# Swapping side chains on a minibinder for an IDEAL domain protein

The target is an IDEAL domain-containing protein from a Bacillota bacterium, possibly just one domain of it.

Target sequence: MTKKTVSIWAKKNFIYWFLENYRFANDIPAYILQELAQTEELLSRLKLVVNGACLRPLIVIATDGIGLPPLLYLGRDQNQTEPQSIIESLYSNEESPIYLTLYFPDRSTSEPYLTVVEETKELNQNQNNHLLIDFELSLWSQGFKREQERAAILKQIDQALAEGKKRQFRRLVKKLKEL

Starting minibinder: PSYRELLREARQLSFERGPDEIGRRNRGWIREQYPDNPELIAQAEALIDRVLAIFAAAHAAAEQ

Modelled complex:
């Protein structure tokens, strides 16, 4: 019980600070963050975590330029991509924690972030912890980059099929197999 | 084999290969860089599993 009553005020102030200091690849992360910051009930349930991979429901938000998707929502029952559906899912699970993980360039040394996450002590106390944080970001970047390449090839395959380009289809399928 | 079947096979293979290769390469790297630190290796390998599981879950949702 030594942890971690981060006040609603602290979480709200952090979210507005984050929105002012970082940019996203599209408007959806800002929409989600603003809804969280404006809604005291959601803020009271919100838990910012450094590593949320096994926690649900999980909101993962990444800033532009670091090679990660801007938003990923992993629900307990179903994953969501539409912002209105995500917000509705959060409201339907009253009193359950809502986990948020943020990825941005200086996250391992960001004092505003470290003061509002539940894992702050472990991040700052050990050289291995800093290495593991950087390693985790690298894993995310590797996985996302590959999925972007795979999705681009699949989109080109769909286009080749729609246009009847049989040689291009075969070439792209081979490229996908070799990815 | 139909174009649909060829695409299904390639889609499944690329889905399976990517996470497996990322996992194998990064396990090898961490063990090579820090061979005398079994606690760090165990922690890094757990991170590999957790992060790649999120991509697998997101991919399964997109495919269906």
């Amino acid at each position: 019980m030594t942890k971690k009553t981060v006040s609603i005020w602290a979480k709200k102030n952090f979210i507005y600070w984050f929105l002012e200091n970082y940019r996203f690849a599209n408007d959806i992360p800002a929409y989600i963050l603003q809804e969280l910051a404006q809604t005291e009930e959601l803020l009271s349930r919100l838990k910012l975590v450094v590593n949320g991979a096994c926690l649900r429901p999980l909101i993962v938000i990444a800033t532009d330029g670091i090679g990660l998707p801007p938003l990923l929502y992993l629900g307990r029952d179903q994953n969501q991509t539409e912002p209105q559906s995500i917000i509705e899912s959060l409201y339907s699970n009253e009193e359950s924690p809502i986990y948020l993980t943020l990825y941005f360039p200086d996250r391992s040394t960001s004092e505003p972030y470290l003061t509002v996450v539940e894992e702050t002590k472990e991040l700052n106390q050990n050289q291995n912890n800093h290495l593991l944080i950087d390693f985790e970001l690298s894993l995310w970047s590797q996985g996302f980059k590959r999925e972007q390449e795979r999705a681009a090839i699949l989109k080109q395959i769909d286009q080749a099929l729609a246009e009847g380009k049989k040689r291009q289809f075969r070439r792209l399928v081979k490229k996908l197999k070799e990815l | 084999p139909s174009y649909r079947e060829l695409l299904r096979e390639a889609r499944q293979l690329s889905f399976e290969r990517g996470p497996d290769e990322i996992g194998r390469r990064n396990r090898g790297w961490i063990r090579e860089q820090y061979p005398d630190n079994p606690e760090l290796i165990a922690q890094a390998e757990a991170l590999i599993d957790r992060v790649l599981a999120i991509f697998a879950a997101a991919h399964a949702a997109a495919e269906q």

All structures here are computed models, and every effect on binding is a prediction drawn from them, not a measurement.

## 1. S14→L/I54→S

In the binder's first helix, S14 hydrogen-bonds to target R150, bonds through its backbone to R146, and touches L176. In the second helix, I54 rests against target A53 and W140.

The pair is a predicted gain and becomes the incumbent, the design that the next variant builds on and is judged against.

L14 gives up the hydrogen bonds and lies against R150 and L176, while S54 keeps only W140. Binder L6 also reaches target F169. Leucine plausibly suits a surface formed by another leucine and an arginine's hydrocarbon stem, though neither swap can be credited alone.

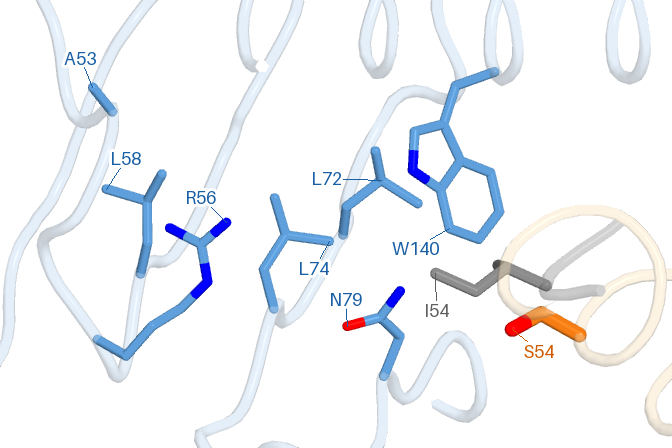
I54→S near target A53, N79 and W140, with the old side chain in gray, the new one in orange and target residues in blue. These views use one predicted model apiece and draw its polar contacts as dashes; only those that persist from model to model count as bonds in the text.

## 2. R11→Y/L52→Y

Binder R11, in the first helix, leans on target L154. L52, in the second, only grazes R146.

The calculation strongly disfavors this variant.

Y11 still meets L154, Y52 finds no lasting partner, and binder R25 loses its hydrogen bond to target Q142. The aromatic rings seem to add bulk without adding interface, but these modest changes do not fully explain so large a drop.

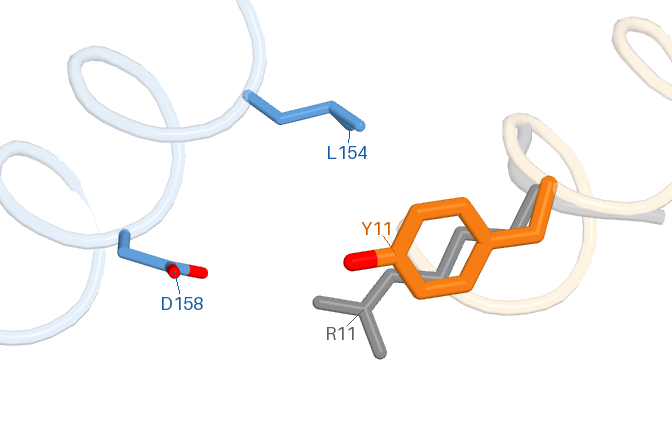
R11→Y beside target L154 and D158.

## 3. Y34→S/E39→L

Y34, in the loop between the binder's helices, covers target L131. E39, early in the second helix, brushes target N128.

A large predicted loss follows.

The variant cannot be placed reliably on the target, so its contacts are unknown. Serine may leave L131 uncovered, or leucine may be ill-suited to an exposed, polar edge.

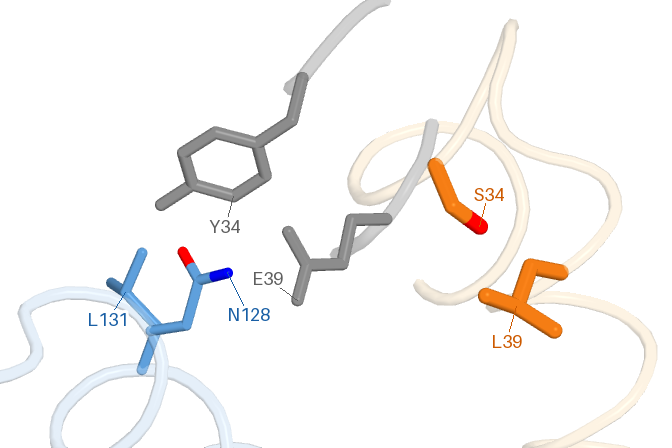
Y34→S/E39→L near target N128 and L131, with the variant laid onto the earlier design's pose.

## 4. A44→I

The methyl group of A44, on the binder's second helix, sits against target F135.

This single swap is expected to reduce affinity sharply.

I44 touches both L132 and F135, and binder L14 reaches L179. However, binder I22, L40 and F55 lose contact with target R146, L132 and F144, respectively. Isoleucine branches right beside the backbone and may be awkward in this tight spot. A side chain can gain contacts while the design as a whole suffers.

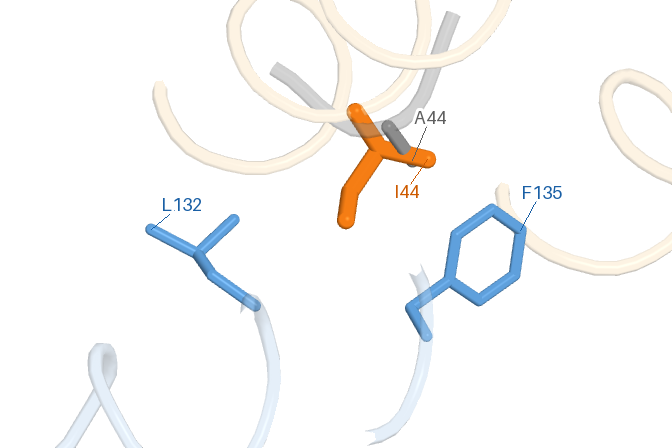
A44→I next to target L132 and F135.

## 5. A10→K/L47→F

A10, in the binder's first helix, lies just within reach of target L176. L47, in the second, nestles against target L132 and E136.

The variant comes out far behind in the prediction.

Modeling yields no trustworthy arrangement of the complex. Both replacements are larger, so crowding is a reasonable guess, and lysine would also bring positive charge toward a leucine and the neighboring target K177.

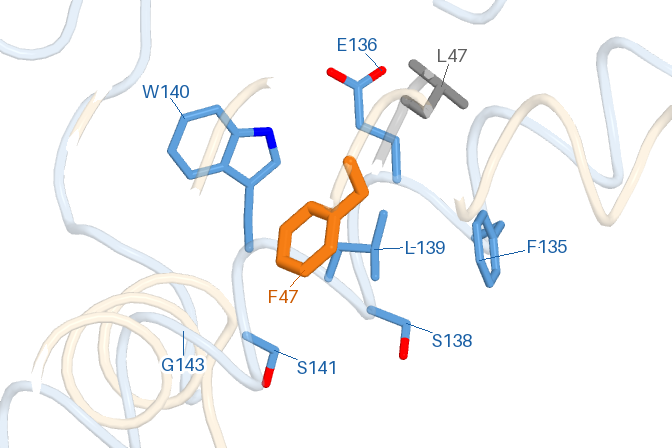
L47→F near target F135, E136, L139 and W140, with the variant superimposed on the earlier design's pose.

## 6. A44→L

Binder A44, the alanine facing target F135, now becomes leucine.

The prediction is essentially unchanged, and the incumbent keeps its alanine.

L44 contacts L131 and F135, binder I30 joins it on F135, and binder R11 comes close to the like-charged target R150. The contacts that disappear with isoleucine disappear here too, so they cannot by themselves explain that variant's loss. Shape is the likelier difference: leucine branches one carbon farther out and suits a helix better.

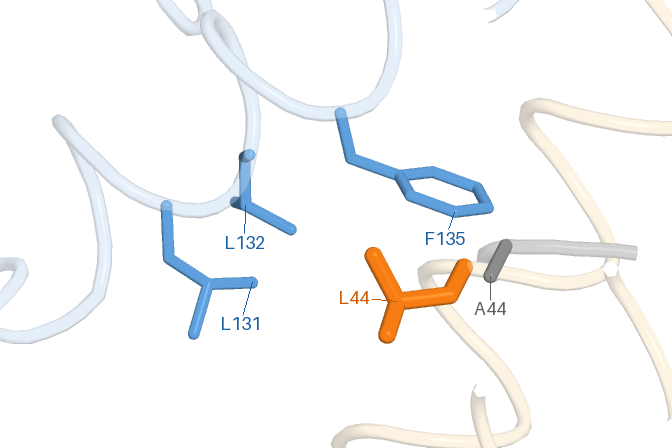
A44→L among target L131, L132 and F135.

## 7. L14→M/Q43→H

Binder L14 lies against target R150 and L176. Q43, in the second helix, rests on target L132.

Together the swaps are heavily disfavored by the calculation.

The binder's position becomes too uncertain for contacts to be read. Methionine is more flexible than leucine, and histidine's rigid ring may fit L132 less well than glutamine does. Either or both could be responsible.

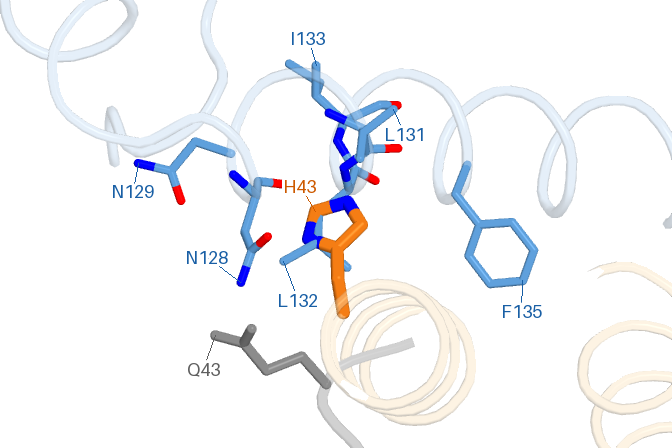
Q43→H near target N128, L131 and L132, with the variant overlaid on the earlier design's pose.

## 8. L7→M/L40→M

In the binder's first helix, L7 lightly touches target L154, I157 and D158. In the second, L40 fits against target N128, L131 and L132.

The result is a steep predicted loss.

M7 makes fuller contact with L154 and I157 and reaches L161, whereas M40 keeps the two leucines but lets go of N128. The contacts offer little explanation for the size of the loss. One possibility is the cost of fixing two flexible side chains in place.

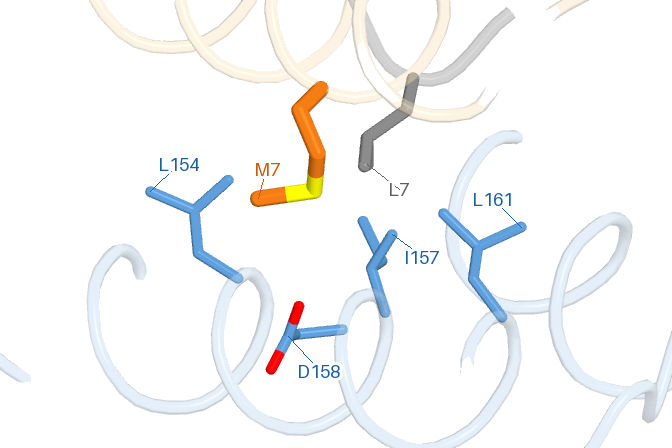
L7→M facing target L154, I157, D158 and L161.

## 9. N26→R/A44→Q

N26, in the binder's first helix, lies against target F135 and L139 while hydrogen-bonding to Q142. Binder A44 also meets F135.

This variant is expected to reduce affinity greatly.

No dependable binding position emerges. Both swaps push longer, polar groups toward a hydrophobic patch, where they would probably shed water without finding partners. Since leucine is tolerated at 44, size alone is unlikely to be the problem there.

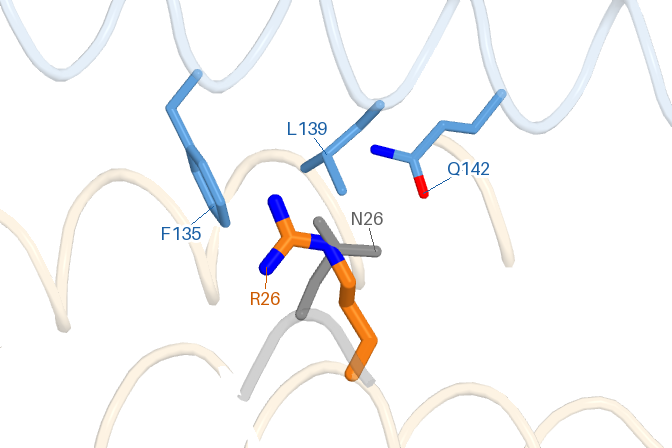
N26→R by target F135, L139 and Q142, with the variant placed on the earlier design's pose.

## 10. Q43→M/R50→H

Both positions are on the binder's second helix. Q43 touches target L132, and R50 hydrogen-bonds to target N79 while sitting near the positively charged R56.

The prediction puts the variant well behind the incumbent.

Again the complex cannot be modeled with confidence. Histidine should ease repulsion from R56, but may be too short to reach N79. This is also another loss involving Q43, although that residue is not changed alone in either case.

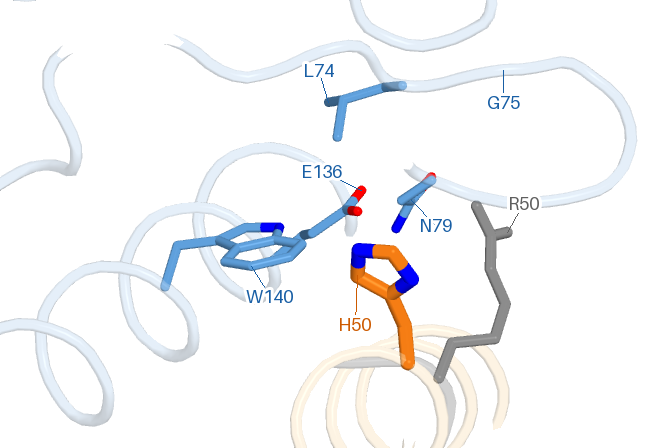
R50→H near target G75, N79 and W140, with the variant laid onto the earlier design's pose.

## 11. L14→Y/L47→I

Binder L14 contacts target R150 and L176, and binder L47 contacts target L132 and E136.

The calculation favors this pair, making it the new incumbent.

Y14 spreads across R146, R150 and L179. Its backbone hydrogen-bonds to R146, and it also bonds to the side chain and backbone of E147. I47 keeps leucine's partners, while binder E9 forms a salt bridge with target K177. Tyrosine is the likelier contributor, since its ring can lie along arginines while its hydroxyl finds polar partners, but the swaps are not tested separately.

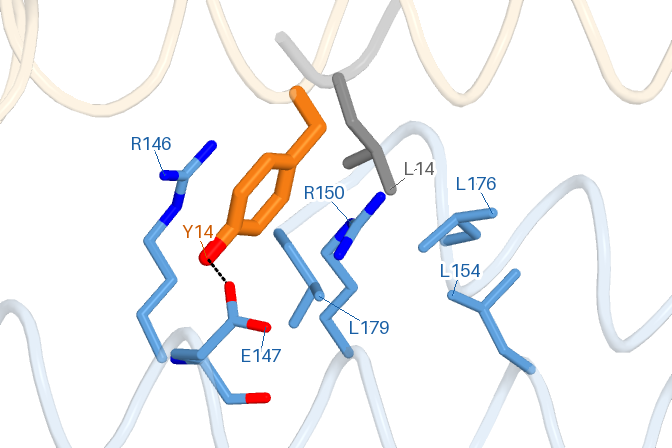
L14→Y among target R146, E147, R150, L176 and L179.

## 12. Y3→L/L13→M

Y3, near the start of the binder's first helix, rests on target L161, K166 and F169. Farther along, L13 lies beside target K177.

Predicted binding stays about level, so neither swap is kept.

L3 retains only F169, M13 still meets K177, and binder S54 loses a hydrogen bond to target N79. Some hydrophobic cover for F169 and the lysine's stem appears sufficient here.

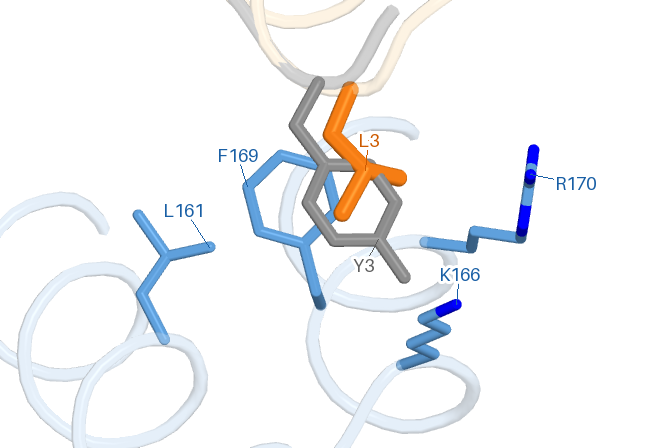
Y3→L near target L161, K166 and F169.

## 13. G18→Y/R50→L

G18, in the binder's first helix, makes glancing contact with target R146 and L179. Binder R50, still near target R56, hydrogen-bonds to N79 and the backbone of G75.

A large loss is predicted.

Y18 presses against G143 and R146 and bonds to the G143 backbone, but binder Y14 loses its bonds to R146 and the E147 backbone. L50 scarcely reaches N79. The new ring may compete with Y14 for space, and leucine cannot replace arginine's hydrogen bonds. Both variants lacking R50 fare badly, which hints that those bonds outweigh the nearby like charge.

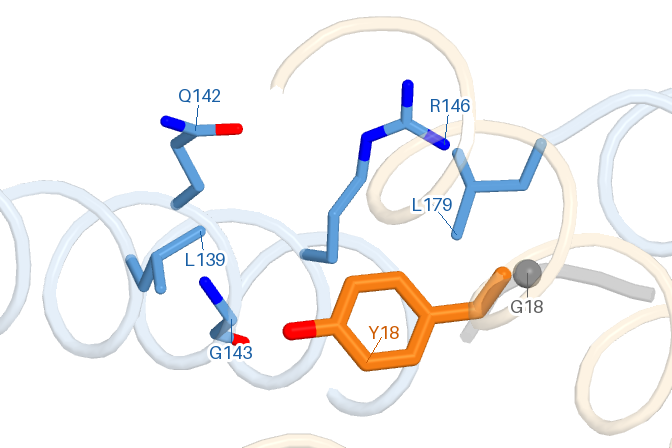
G18→Y beside target Q142, G143, R146 and L179.

## 14. P19→R

P19 sits within the binder's first helix and only skims target R146.

The swap is expected to enhance affinity, and this variant takes over as the incumbent.

R19 itself has no persistent target contact. Instead, binder Y14 trades its bonds to E147 for ones to E149 and the R146 backbone, and it now touches L176. Proline lacks the backbone NH that a helix uses for hydrogen bonding, so replacing it may let this stretch settle and reseat Y14. The benefit belongs to this one swap, but it appears indirect.

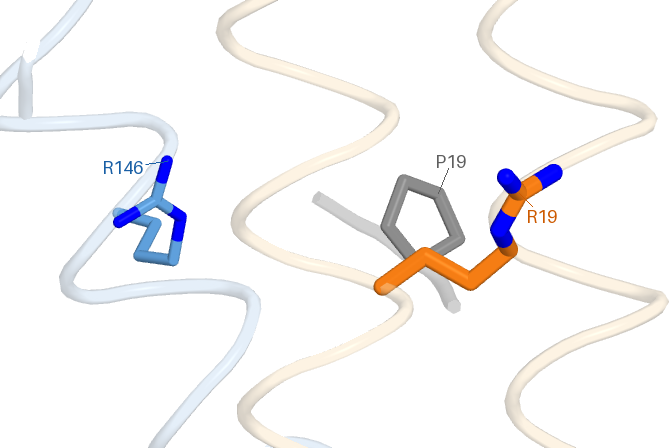
P19→R near target R146.

## 15. Y3→W

In the incumbent, binder Y3 contacts target L161 and F169.

The calculation shows no clear preference, and tyrosine stays.

W3 touches the same residues, so the larger ring finds nothing new. Together with the leucine variant, this suggests that position 3 accepts hydrophobic side chains of varied size.

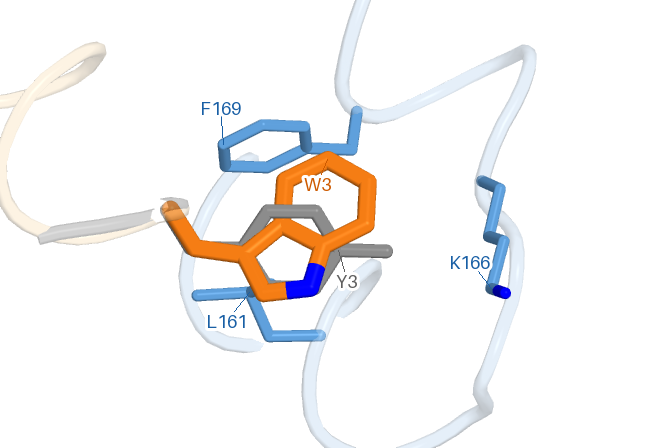
Y3→W by target L161, K166 and F169.

## 16. Y14→K/I47→V

Binder Y14 lies against target R146, R150, L176 and L179, with hydrogen bonds to R146 and E149. Binder I47 touches target L132 and E136.

The variant comes out behind in the prediction and is dropped.

K14 keeps R150, L176 and L179 and bonds to the L179 backbone, but it loses tyrosine's hydrogen bonds and puts positive charge beside R146. The shorter V47 no longer reaches L132. Binder E63 gains a salt bridge with target R150, while binder R17 slips off E178 and L179. Charge repulsion and thinner hydrophobic contact could both contribute.

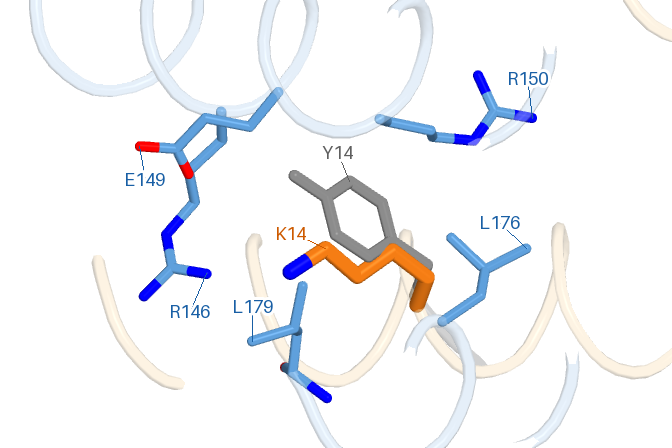
Y14→K among target R146, E149, R150, L176 and L179.

## The best design and what the target prefers

The best design is variant 14, which carries S14→Y/P19→R/L47→I/I54→S. It comes out far ahead of the start in the prediction, and its interface is modeled with confidence.

Final sequence: PSYRELLREARQLYFERGRDEIGRRNRGWIREQYPDNPELIAQAEAIIDRVLASFAAAHAAAEQ

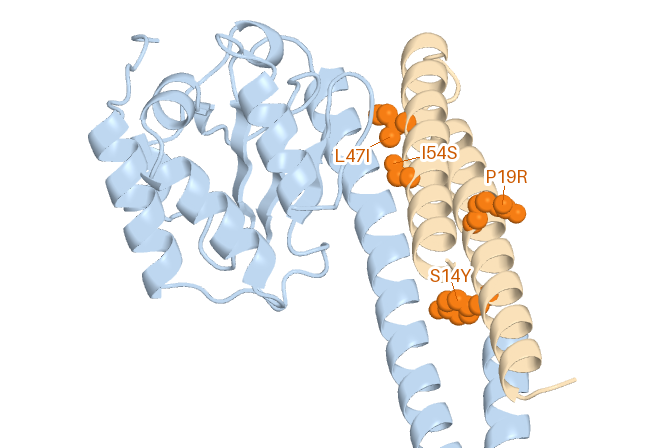
The final complex, with the target in pale blue, the binder in pale orange and side chains that differ from the start as orange spheres.

The predictions favor a binder that covers two regions of the target. Along target L161, F169, L176 and K177, binder Y3, L7, A10 and L13 supply nonpolar contact, with E9 pairing with K177. Position 3 tolerates several hydrophobic side chains. At the edge of this region, position 14 does best with tyrosine, whose ring and hydroxyl suit the arginines, leucines and glutamate around it. Position 19 does better with arginine than with proline, probably for the helix's sake.

The other region runs along target L131, L132, F135, L139 and W140 and is met by binder N26, W29, Y34, L40, Q43, A44, I47, I48, V51, S54 and F55. Here the predictions favor a close, largely hydrophobic fit: alanine or leucine at 44, and isoleucine or leucine at 47. Polar groups belong where they have partners, as R25 and N26 do in target Q142, and R50 seems worth keeping for its reach toward N79.

The clearest thing to avoid is isoleucine at 44. Paired swaps also caution, less conclusively, against lysine at 10 or 14, a bulky ring at 18 or 47, long polar side chains facing F135, and replacing Y34, Q43 or R50.